Scientist: What is the target?

Colleague: A DRBM domain-containing protein from Fistulina hepatica ATCC 64428, possibly just one domain of it.

Scientist: The target sequence is: MNNQHIDGSVRLNNYLQAKNRLNALNYEQYMEGPRNAPTWTVRVKIDGVVLGSASGRQIHIARDLAANQALETLIQAWGY

The starting antibody Fv, numbered sequentially along each chain, is: VH: QVQLQQSGAEVKKPGESLKISCEASGYTFTFDFIGWVRQMPGKGLEWMGIILIGESATRYSPPFQGQVTITADRSITTAYLEWSSLKASDTAMYYCARLDNDDDDDYREPWGQGTLVTVSS VL: DIQMTQSPDSLAVSLGERATINCESSQTLLSDDSGDNWLAWYQQKPGQPPKLLISWASKRASGVPDRFSGSGSGTSFTLTISSLQAEDVAVYYCQQFYTFLYTFGQGTRLEIK

Here is the predicted structure of the unmutated complex.
Amino acid sequence: MNNQHIDGSVRLNNYLQAKNRLNALNYEQYMEGPRNAPTWTVRVKIDGVVLGSASGRQIHIARDLAANQALETLIQAWGY
Amino acid sequence: QVQLQQSGAEVKKPGESLKISCEASGYTFTFDFIGWVRQMPGKGLEWMGIILIGESATRYSPPFQGQVTITADRSITTAYLEWSSLKASDTAMYYCARLDNDDDDDYREPWGQGTLVTVSS
Amino acid sequence: DIQMTQSPDSLAVSLGERATINCESSQTLLSDDSGDNWLAWYQQKPGQPPKLLISWASKRASGVPDRFSGSGSGTSFTLTISSLQAEDVAVYYCQQFYTFLYTFGQGTRLEIK
């Protein structure tokens, strides 16, 4: 895709690897609701601090959204 | 056929940490929910929480939220139940189970053999 | 969460007689889109893990004798043992799996008498 596409989990991993901080990353993932209509929640932690959180019908989408939030916060704090 | 093998019995003192395991093995695995069940001496069965091993996604029953940690290692299809600081009231039998009651292809729902945890001074 | 209440707490039944155990849920376990009831029955004998008897309210698990049957829908369910055998002495639990917050009933102890 010549246009940018958002893959938050890959982008976050790449950023943290470049900063030599990948081992600070932890995902907390929850499920709730009826089993035939689940809701997934993902929280992204860096050194135990939640920097991104998202919920949705599909866990991989919630994970990417939460990771994008965390990445935006980290770039603002630590730079590119 | 799925088999669940739990780690052995434990005798601990209050304040100690503990991590017990539940290893899933068998003919075919693709996607497993593993649950942990507590049974205190002479009492009934209590759901503690469940984990989807492949995603490490969890749901705790409210009395156990923040009291224990359920984790998984998908590379060896093992679920864990962990206490950071045991109490005497944690004395119980602990079962792991694959309690997905899907009736299509798998009409058996294996339980582990149980892990007896005794916490006393 | 969904509370599960069994009745009676204990039951004494003569060999060869019918045993009936009831289970009530605080919310419906009936799925609108499939018509399925997300309820299971377990048997537990002393010193053993629980054993699945009935799934989906009425489906007998593999290897379970046909004297065991499940019935009911929505919020009210029944486990019936049509002719009690000595090996049926156990504690019986209903369990809902409608949500990811699984819950058991408090259990019903079944004895011979």

Where does it sit?

Colleague: Along target strand residues Q29 to E32 and W40, the loop from G33 to P38, and a helix bearing I59 and R63. All structures and binding effects here are computed, and none is measured. Each candidate is compared with the template, the best design so far.

Scientist: Take heavy-chain N101D with light-chain Y102H. The asparagine, in CDR-H3, has no steady contact, while the CDR-L3 tyrosine hydrogen-bonds to target R35 and lies against it. Is predicted binding diminished?

Colleague: Yes, greatly. The candidate cannot be placed reliably on the target, so contacts cannot tell us which mutation matters.

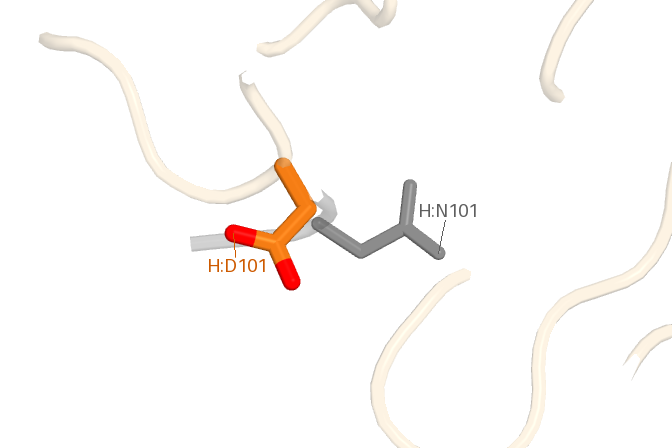
Heavy-chain N101D laid onto the template's pose, with the old side chain gray, the new one orange and no target residue (blue in other close-ups) near enough to draw. Throughout, dashed lines are the polar contacts of just the one model drawn; a bond that most other predictions lack is treated as absent in the text.

Scientist: Consider heavy-chain F33Y, E55W and D100T. F33 rests on target M31, and D100 grazes R35. E55, in CDR-H2, has a backbone hydrogen bond with target Q29, leans on I59 and forms a salt bridge with R63. Does this candidate bind more tightly in the model?

Colleague: No, modelled binding is weaker, and its placement is uncertain. Tryptophan cannot pair with arginine's charge as glutamate does, which may contribute.

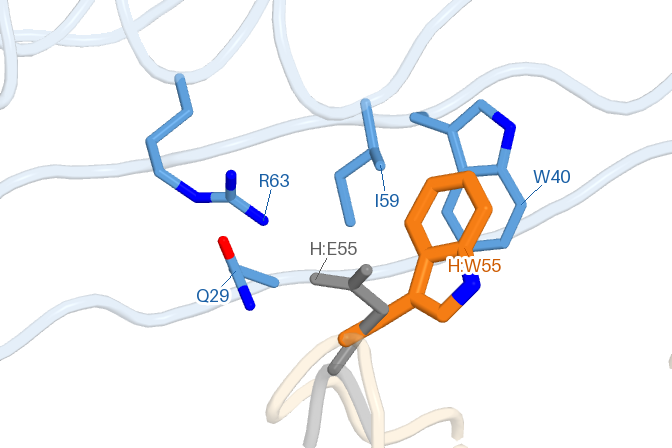
Heavy-chain E55W overlaid on the template's pose, near target Q29, W40, I59 and R63.

Scientist: Rate heavy-chain L52E and S56R with light-chain F100M. L52 covers target M31 and W40, and S56 brushes Q29. F100, in CDR-L3, contacts target M31, E32, R35 and P38, and bonds backbone to backbone with G33.

Colleague: Very harmful, the prediction says, with no dependable docking. Glutamate puts a charge against hydrophobic side chains, and methionine replaces a broad ring with a flexible chain. Either could be costly.

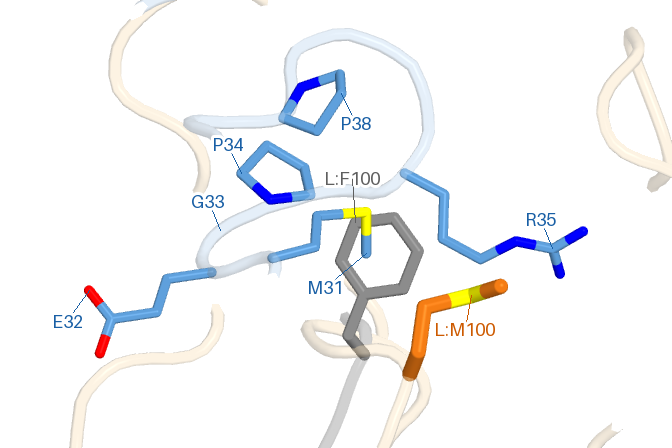
Light-chain F100M beside target residues M31 to R35 and P38.

Scientist: What of heavy-chain E55T and R59W with light-chain W38G? E55 pairs with target R63, R59 lies along M31 and forms a salt bridge with E32, and W38, in CDR-L1, sits against R35. Is computed binding reduced?

Colleague: Yes, sharply, and no clear arrangement emerges. Both salt bridges become impossible, and glycine offers target R35 no surface to lie on, though I cannot apportion the effect.

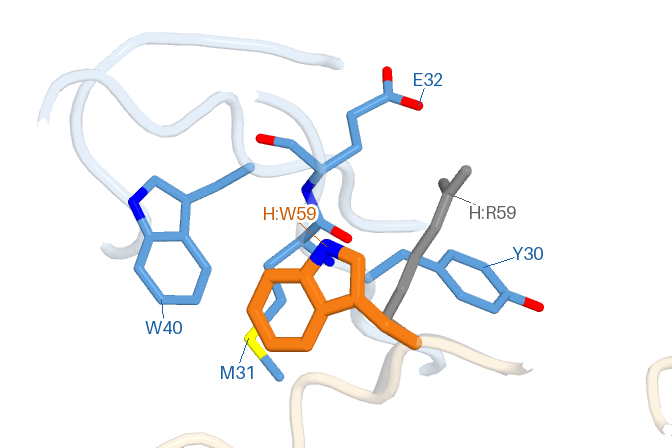
Heavy-chain R59W overlaid on the template's pose, near target Y30, M31, E32 and W40.

Scientist: Now heavy-chain T58L with light-chain F97M and T99Y. T58 makes main-chain hydrogen bonds with the backbone of target Q29 and M31. F97 skims R35, and T99 meets G33. Is tighter binding expected?

Colleague: No, weaker binding is expected, without a trustworthy pose. Tyrosine might crowd the target loop at G33, but that is a guess.

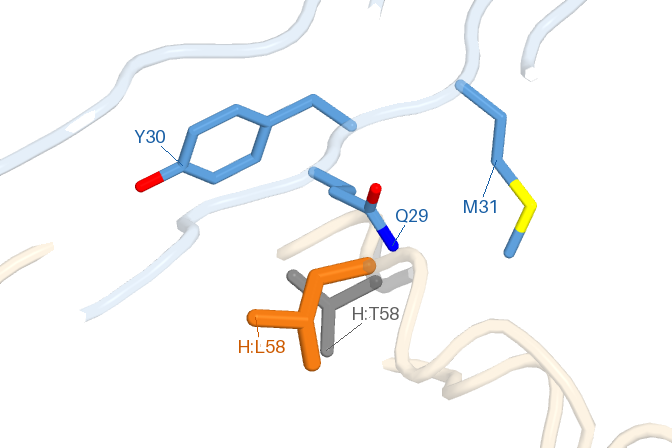
Heavy-chain T58L beside target Q29, Y30 and M31.

Scientist: How would you rate light-chain W38L, F100Y and Y102H? All three original rings contact target R35, and F100 also spans M31 to P38.

Colleague: Most likely very harmful to predicted binding, and the pose is unresolved. Aromatic rings make good partners for arginine, so altering three together may disturb the seat of target R35.

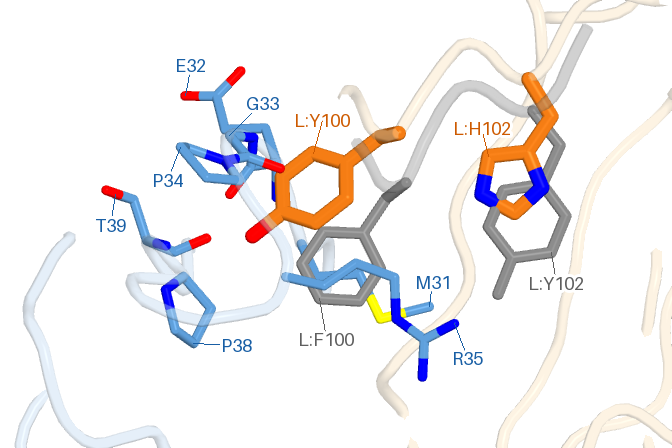
Light-chain F100Y and Y102H overlaid on the template's pose, near target M31 to R35, P38 and T39.

Scientist: Take heavy-chain I50R with light-chain F100L. Both original residues press against target M31, with F100 reaching into the loop too. Does modelled binding drop?

Colleague: Yes, steeply, leaving no credible placement. Arginine brings a charge into the hydrophobic surroundings of target M31, while leucine offers less surface than phenylalanine. Both are plausible causes.

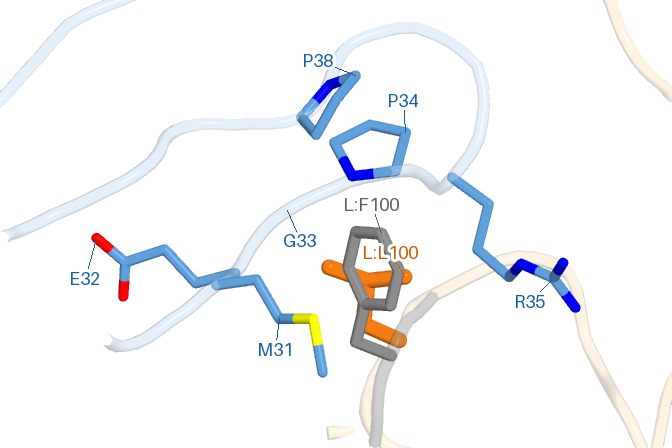
Light-chain F100L overlaid on the template's pose, near target M31 to R35 and P38.

Scientist: Consider heavy-chain E55G with light-chain T99Y and F100I. E55 holds target Q29, I59 and R63, while T99 and F100 line the loop around G33. Is the predicted grip tighter?

Colleague: No, it is predicted to be far weaker, and the docking is unreliable. Glycine gives up the salt bridge and isoleucine the flat ring, so both ends of the site may suffer.

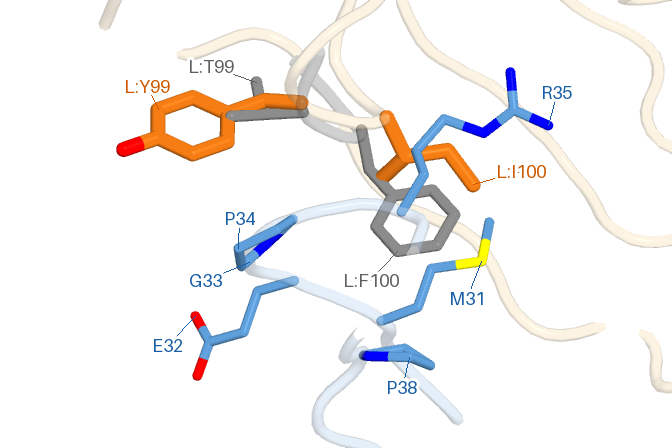
Light-chain F100I and T99Y overlaid on the template's pose, near target M31 to R35 and P38.

Scientist: Rate heavy-chain R59S with light-chain S31D. R59 has its contact with target M31 and its salt bridge with E32. S31, in CDR-L1, only brushes N36.

Colleague: Beneficial, by the prediction, and this becomes the template. Light-chain D31 hydrogen-bonds to target N36, while heavy-chain S59 just grazes M31. The E32 salt bridge is apparently dispensable. The gain could come from the new bond or from removing a bulky arginine.

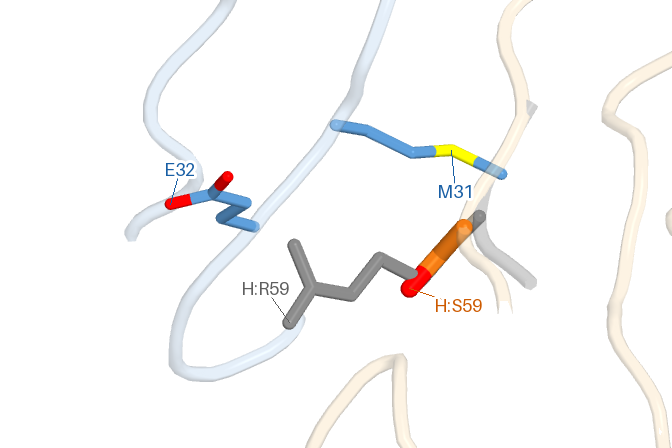
Heavy-chain R59S beside target M31 and E32.

Scientist: What about heavy-chain S56F and A57P with light-chain D31L? S56 skims target Q29, A57 nestles against Q29 and W40, and D31 bonds to N36. Is computed binding diminished?

Colleague: Yes, greatly, with no settled pose. Leucine's side chain cannot hydrogen-bond to target N36, and proline may distort CDR-H2 where it meets the target strand.

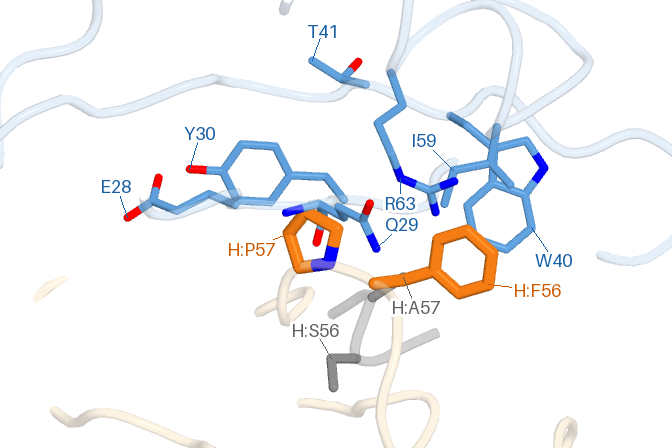
Heavy-chain S56F and A57P overlaid on the template's pose, near target residues including Q29, W40, I59 and R63.

Scientist: Now heavy-chain A57F with light-chain G35I and F100L. A57 lies against target Q29 and W40, G35 has no steady contact, and F100 touches M31, E32, R35 and P38. Does the model show tighter binding?

Colleague: No, modelled binding is much weaker, and the candidate's position is doubtful. Phenylalanine may be too large for the alanine's space, and the light-chain ring is missing again.

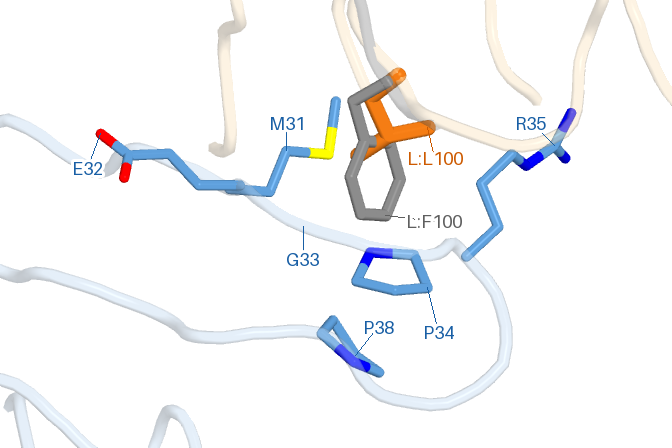
Light-chain F100L overlaid on the template's pose, beside target M31 to R35 and P38.

Scientist: Rate heavy-chain T58I and N101D with light-chain F97Y. T58 pairs with the backbone of target Q29 and M31, and the other two graze R35.

Colleague: Beneficial to predicted binding, so all three enter the template. Heavy-chain I58 keeps the backbone bonds, and its neighbors S59 and Y60 now rest on target M31 and Y30. Heavy-chain D101 has no steady contact, and light-chain Y97 still grazes target R35. Isoleucine, beta-branched like threonine and unlike leucine, may suit the strand pairing, though its effect is not isolated.

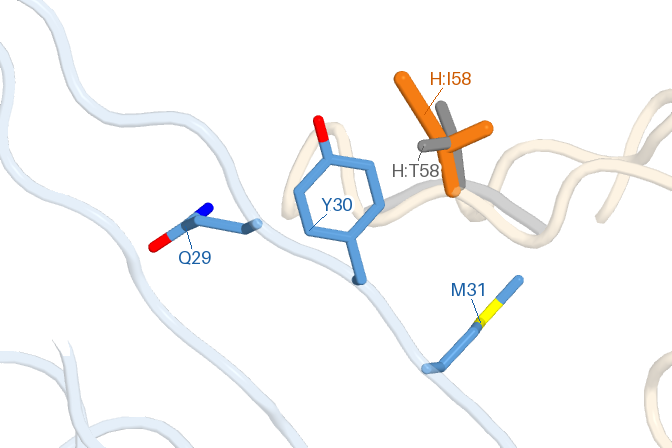
Heavy-chain T58I beside target Q29, Y30 and M31.

Scientist: Take heavy-chain L99F and R108K with light-chain Y102H. In CDR-H3, L99 brushes target R35 and R108 has no steady contact. Y102 bonds to R35 and lies against it. Is expected binding diminished?

Colleague: No, it is predicted to be enhanced, making this the template. Heavy-chain F99 gains a backbone hydrogen bond with target R35, while K108 stays out of contact. Light-chain H102 keeps the hydrogen bond but loses the packing. Elsewhere, heavy-chain S59 bonds to the backbone of target M31, and light-chain W38 reaches N36. The added bonds may explain the gain. Y102H and N101D fared badly together earlier, so context evidently matters.

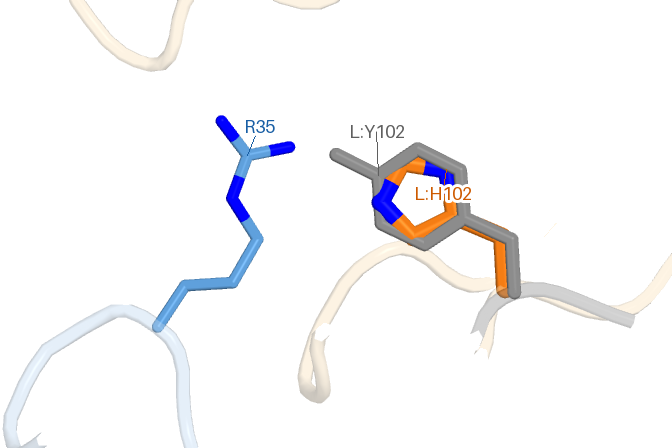
Light-chain Y102H beside target R35.

Scientist: Consider heavy-chain A57H with light-chain Y97Q. A57 now touches target Q29, M31 and W40, and Y97 skims R35. Is computed binding tighter?

Colleague: No, it is computed to be far weaker. Heavy-chain H57 keeps those contacts and adds target I59, and light-chain Q97 still skims R35. But heavy-chain I50 loses target M31, and L52 loses both M31 and W40. The larger histidine may wedge the hydrophobic patch apart.

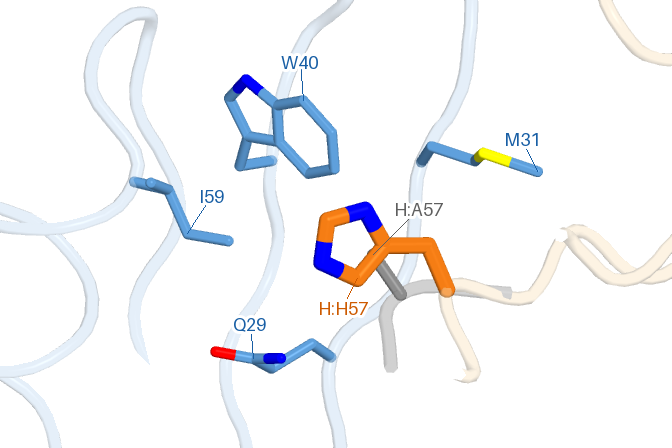
Heavy-chain A57H beside target Q29, M31, W40 and I59.

Scientist: Rate heavy-chain F33W and F99L with light-chain D31S. F33 rests on target M31, F99 has its backbone bond with R35, and D31 bonds to N36.

Colleague: Very harmful, according to the model. Heavy-chain W33 still meets target M31, but I50 no longer does, and L99 only grazes R35. Light-chain S31 keeps the bond to target N36, while W38 loses touch with it. New bonds, from heavy-chain Y107 to target R35 and light-chain D33 to N36, do not compensate. Crowding around M31 or the lost backbone bond may be responsible.

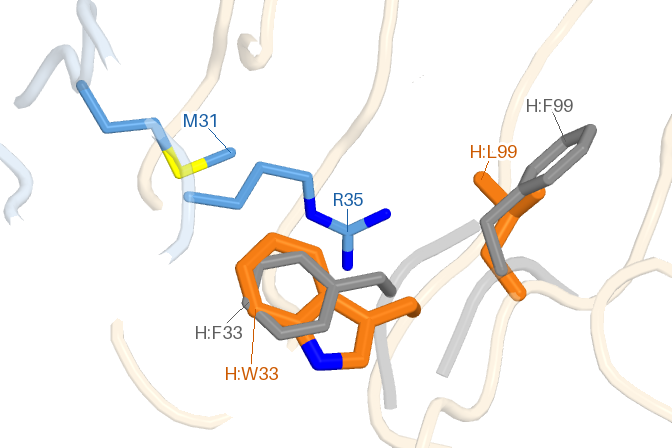
Heavy-chain F33W and F99L beside target M31 and R35.

Scientist: What of heavy-chain E55T and A57S? E55 engages target Q29, I59 and R63, and A57 sits against Q29, M31 and W40. Is predicted binding diminished?

Colleague: Yes, greatly, with no reliable pose. Threonine cannot make the salt bridge, and serine adds a hydroxyl to a largely hydrophobic spot. Either may matter.

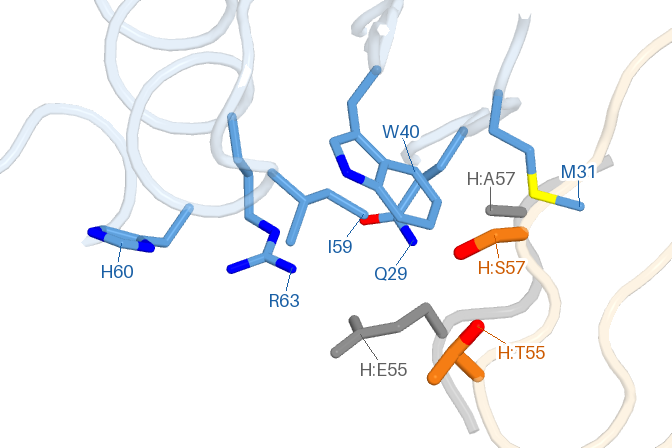
Heavy-chain A57S and E55T near target Q29, M31, W40, I59, H60 and R63.

Scientist: Which design comes out best overall?

Colleague: The template carrying heavy-chain T58I, R59S, L99F, N101D and R108K with light-chain S31D, F97Y and Y102H. Its predicted binding is far better than at the start, and its modelled interface is confident, with heavy-chain D101 now against target R35.

Its sequence is: VH: QVQLQQSGAEVKKPGESLKISCEASGYTFTFDFIGWVRQMPGKGLEWMGIILIGESAISYSPPFQGQVTITADRSITTAYLEWSSLKASDTAMYYCARFDDDDDDDYKEPWGQGTLVTVSS VL: DIQMTQSPDSLAVSLGERATINCESSQTLLDDDSGDNWLAWYQQKPGQPPKLLISWASKRASGVPDRFSGSGSGTSFTLTISSLQAEDVAVYYCQQYYTFLHTFGQGTRLEIK

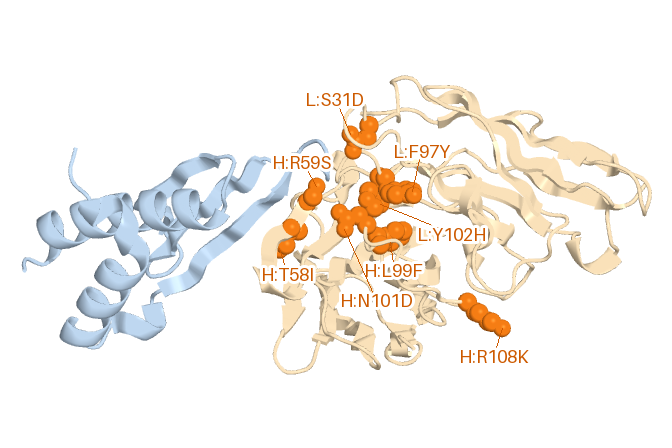
The final complex, with the target pale blue, the binder pale orange and side chains that differ from the start as orange spheres.

Scientist: So what does this target want from a binder?

Colleague: The predictions favor a snug hydrophobic patch over target M31 and W40, built from heavy-chain F33, I50, L52 and a small A57. Beside it, they favor heavy-chain E55 opposite target R63, a beta-branched heavy-chain residue 58 pairing with the strand's backbone, and a small polar S59.

At the target loop, they favor light-chain F100 and W38 as aromatic surfaces. Target R35 takes hydrogen bonds from light-chain H102 and the Y98 backbone, plus a backbone bond with heavy-chain F99, while target N36 takes one from light-chain D31.

They disfavor charge or extra bulk in the hydrophobic patch, and every candidate replacing heavy-chain E55, heavy-chain A57 or light-chain F100 fares worse. Since mutations always come in groups, these preferences remain inferences.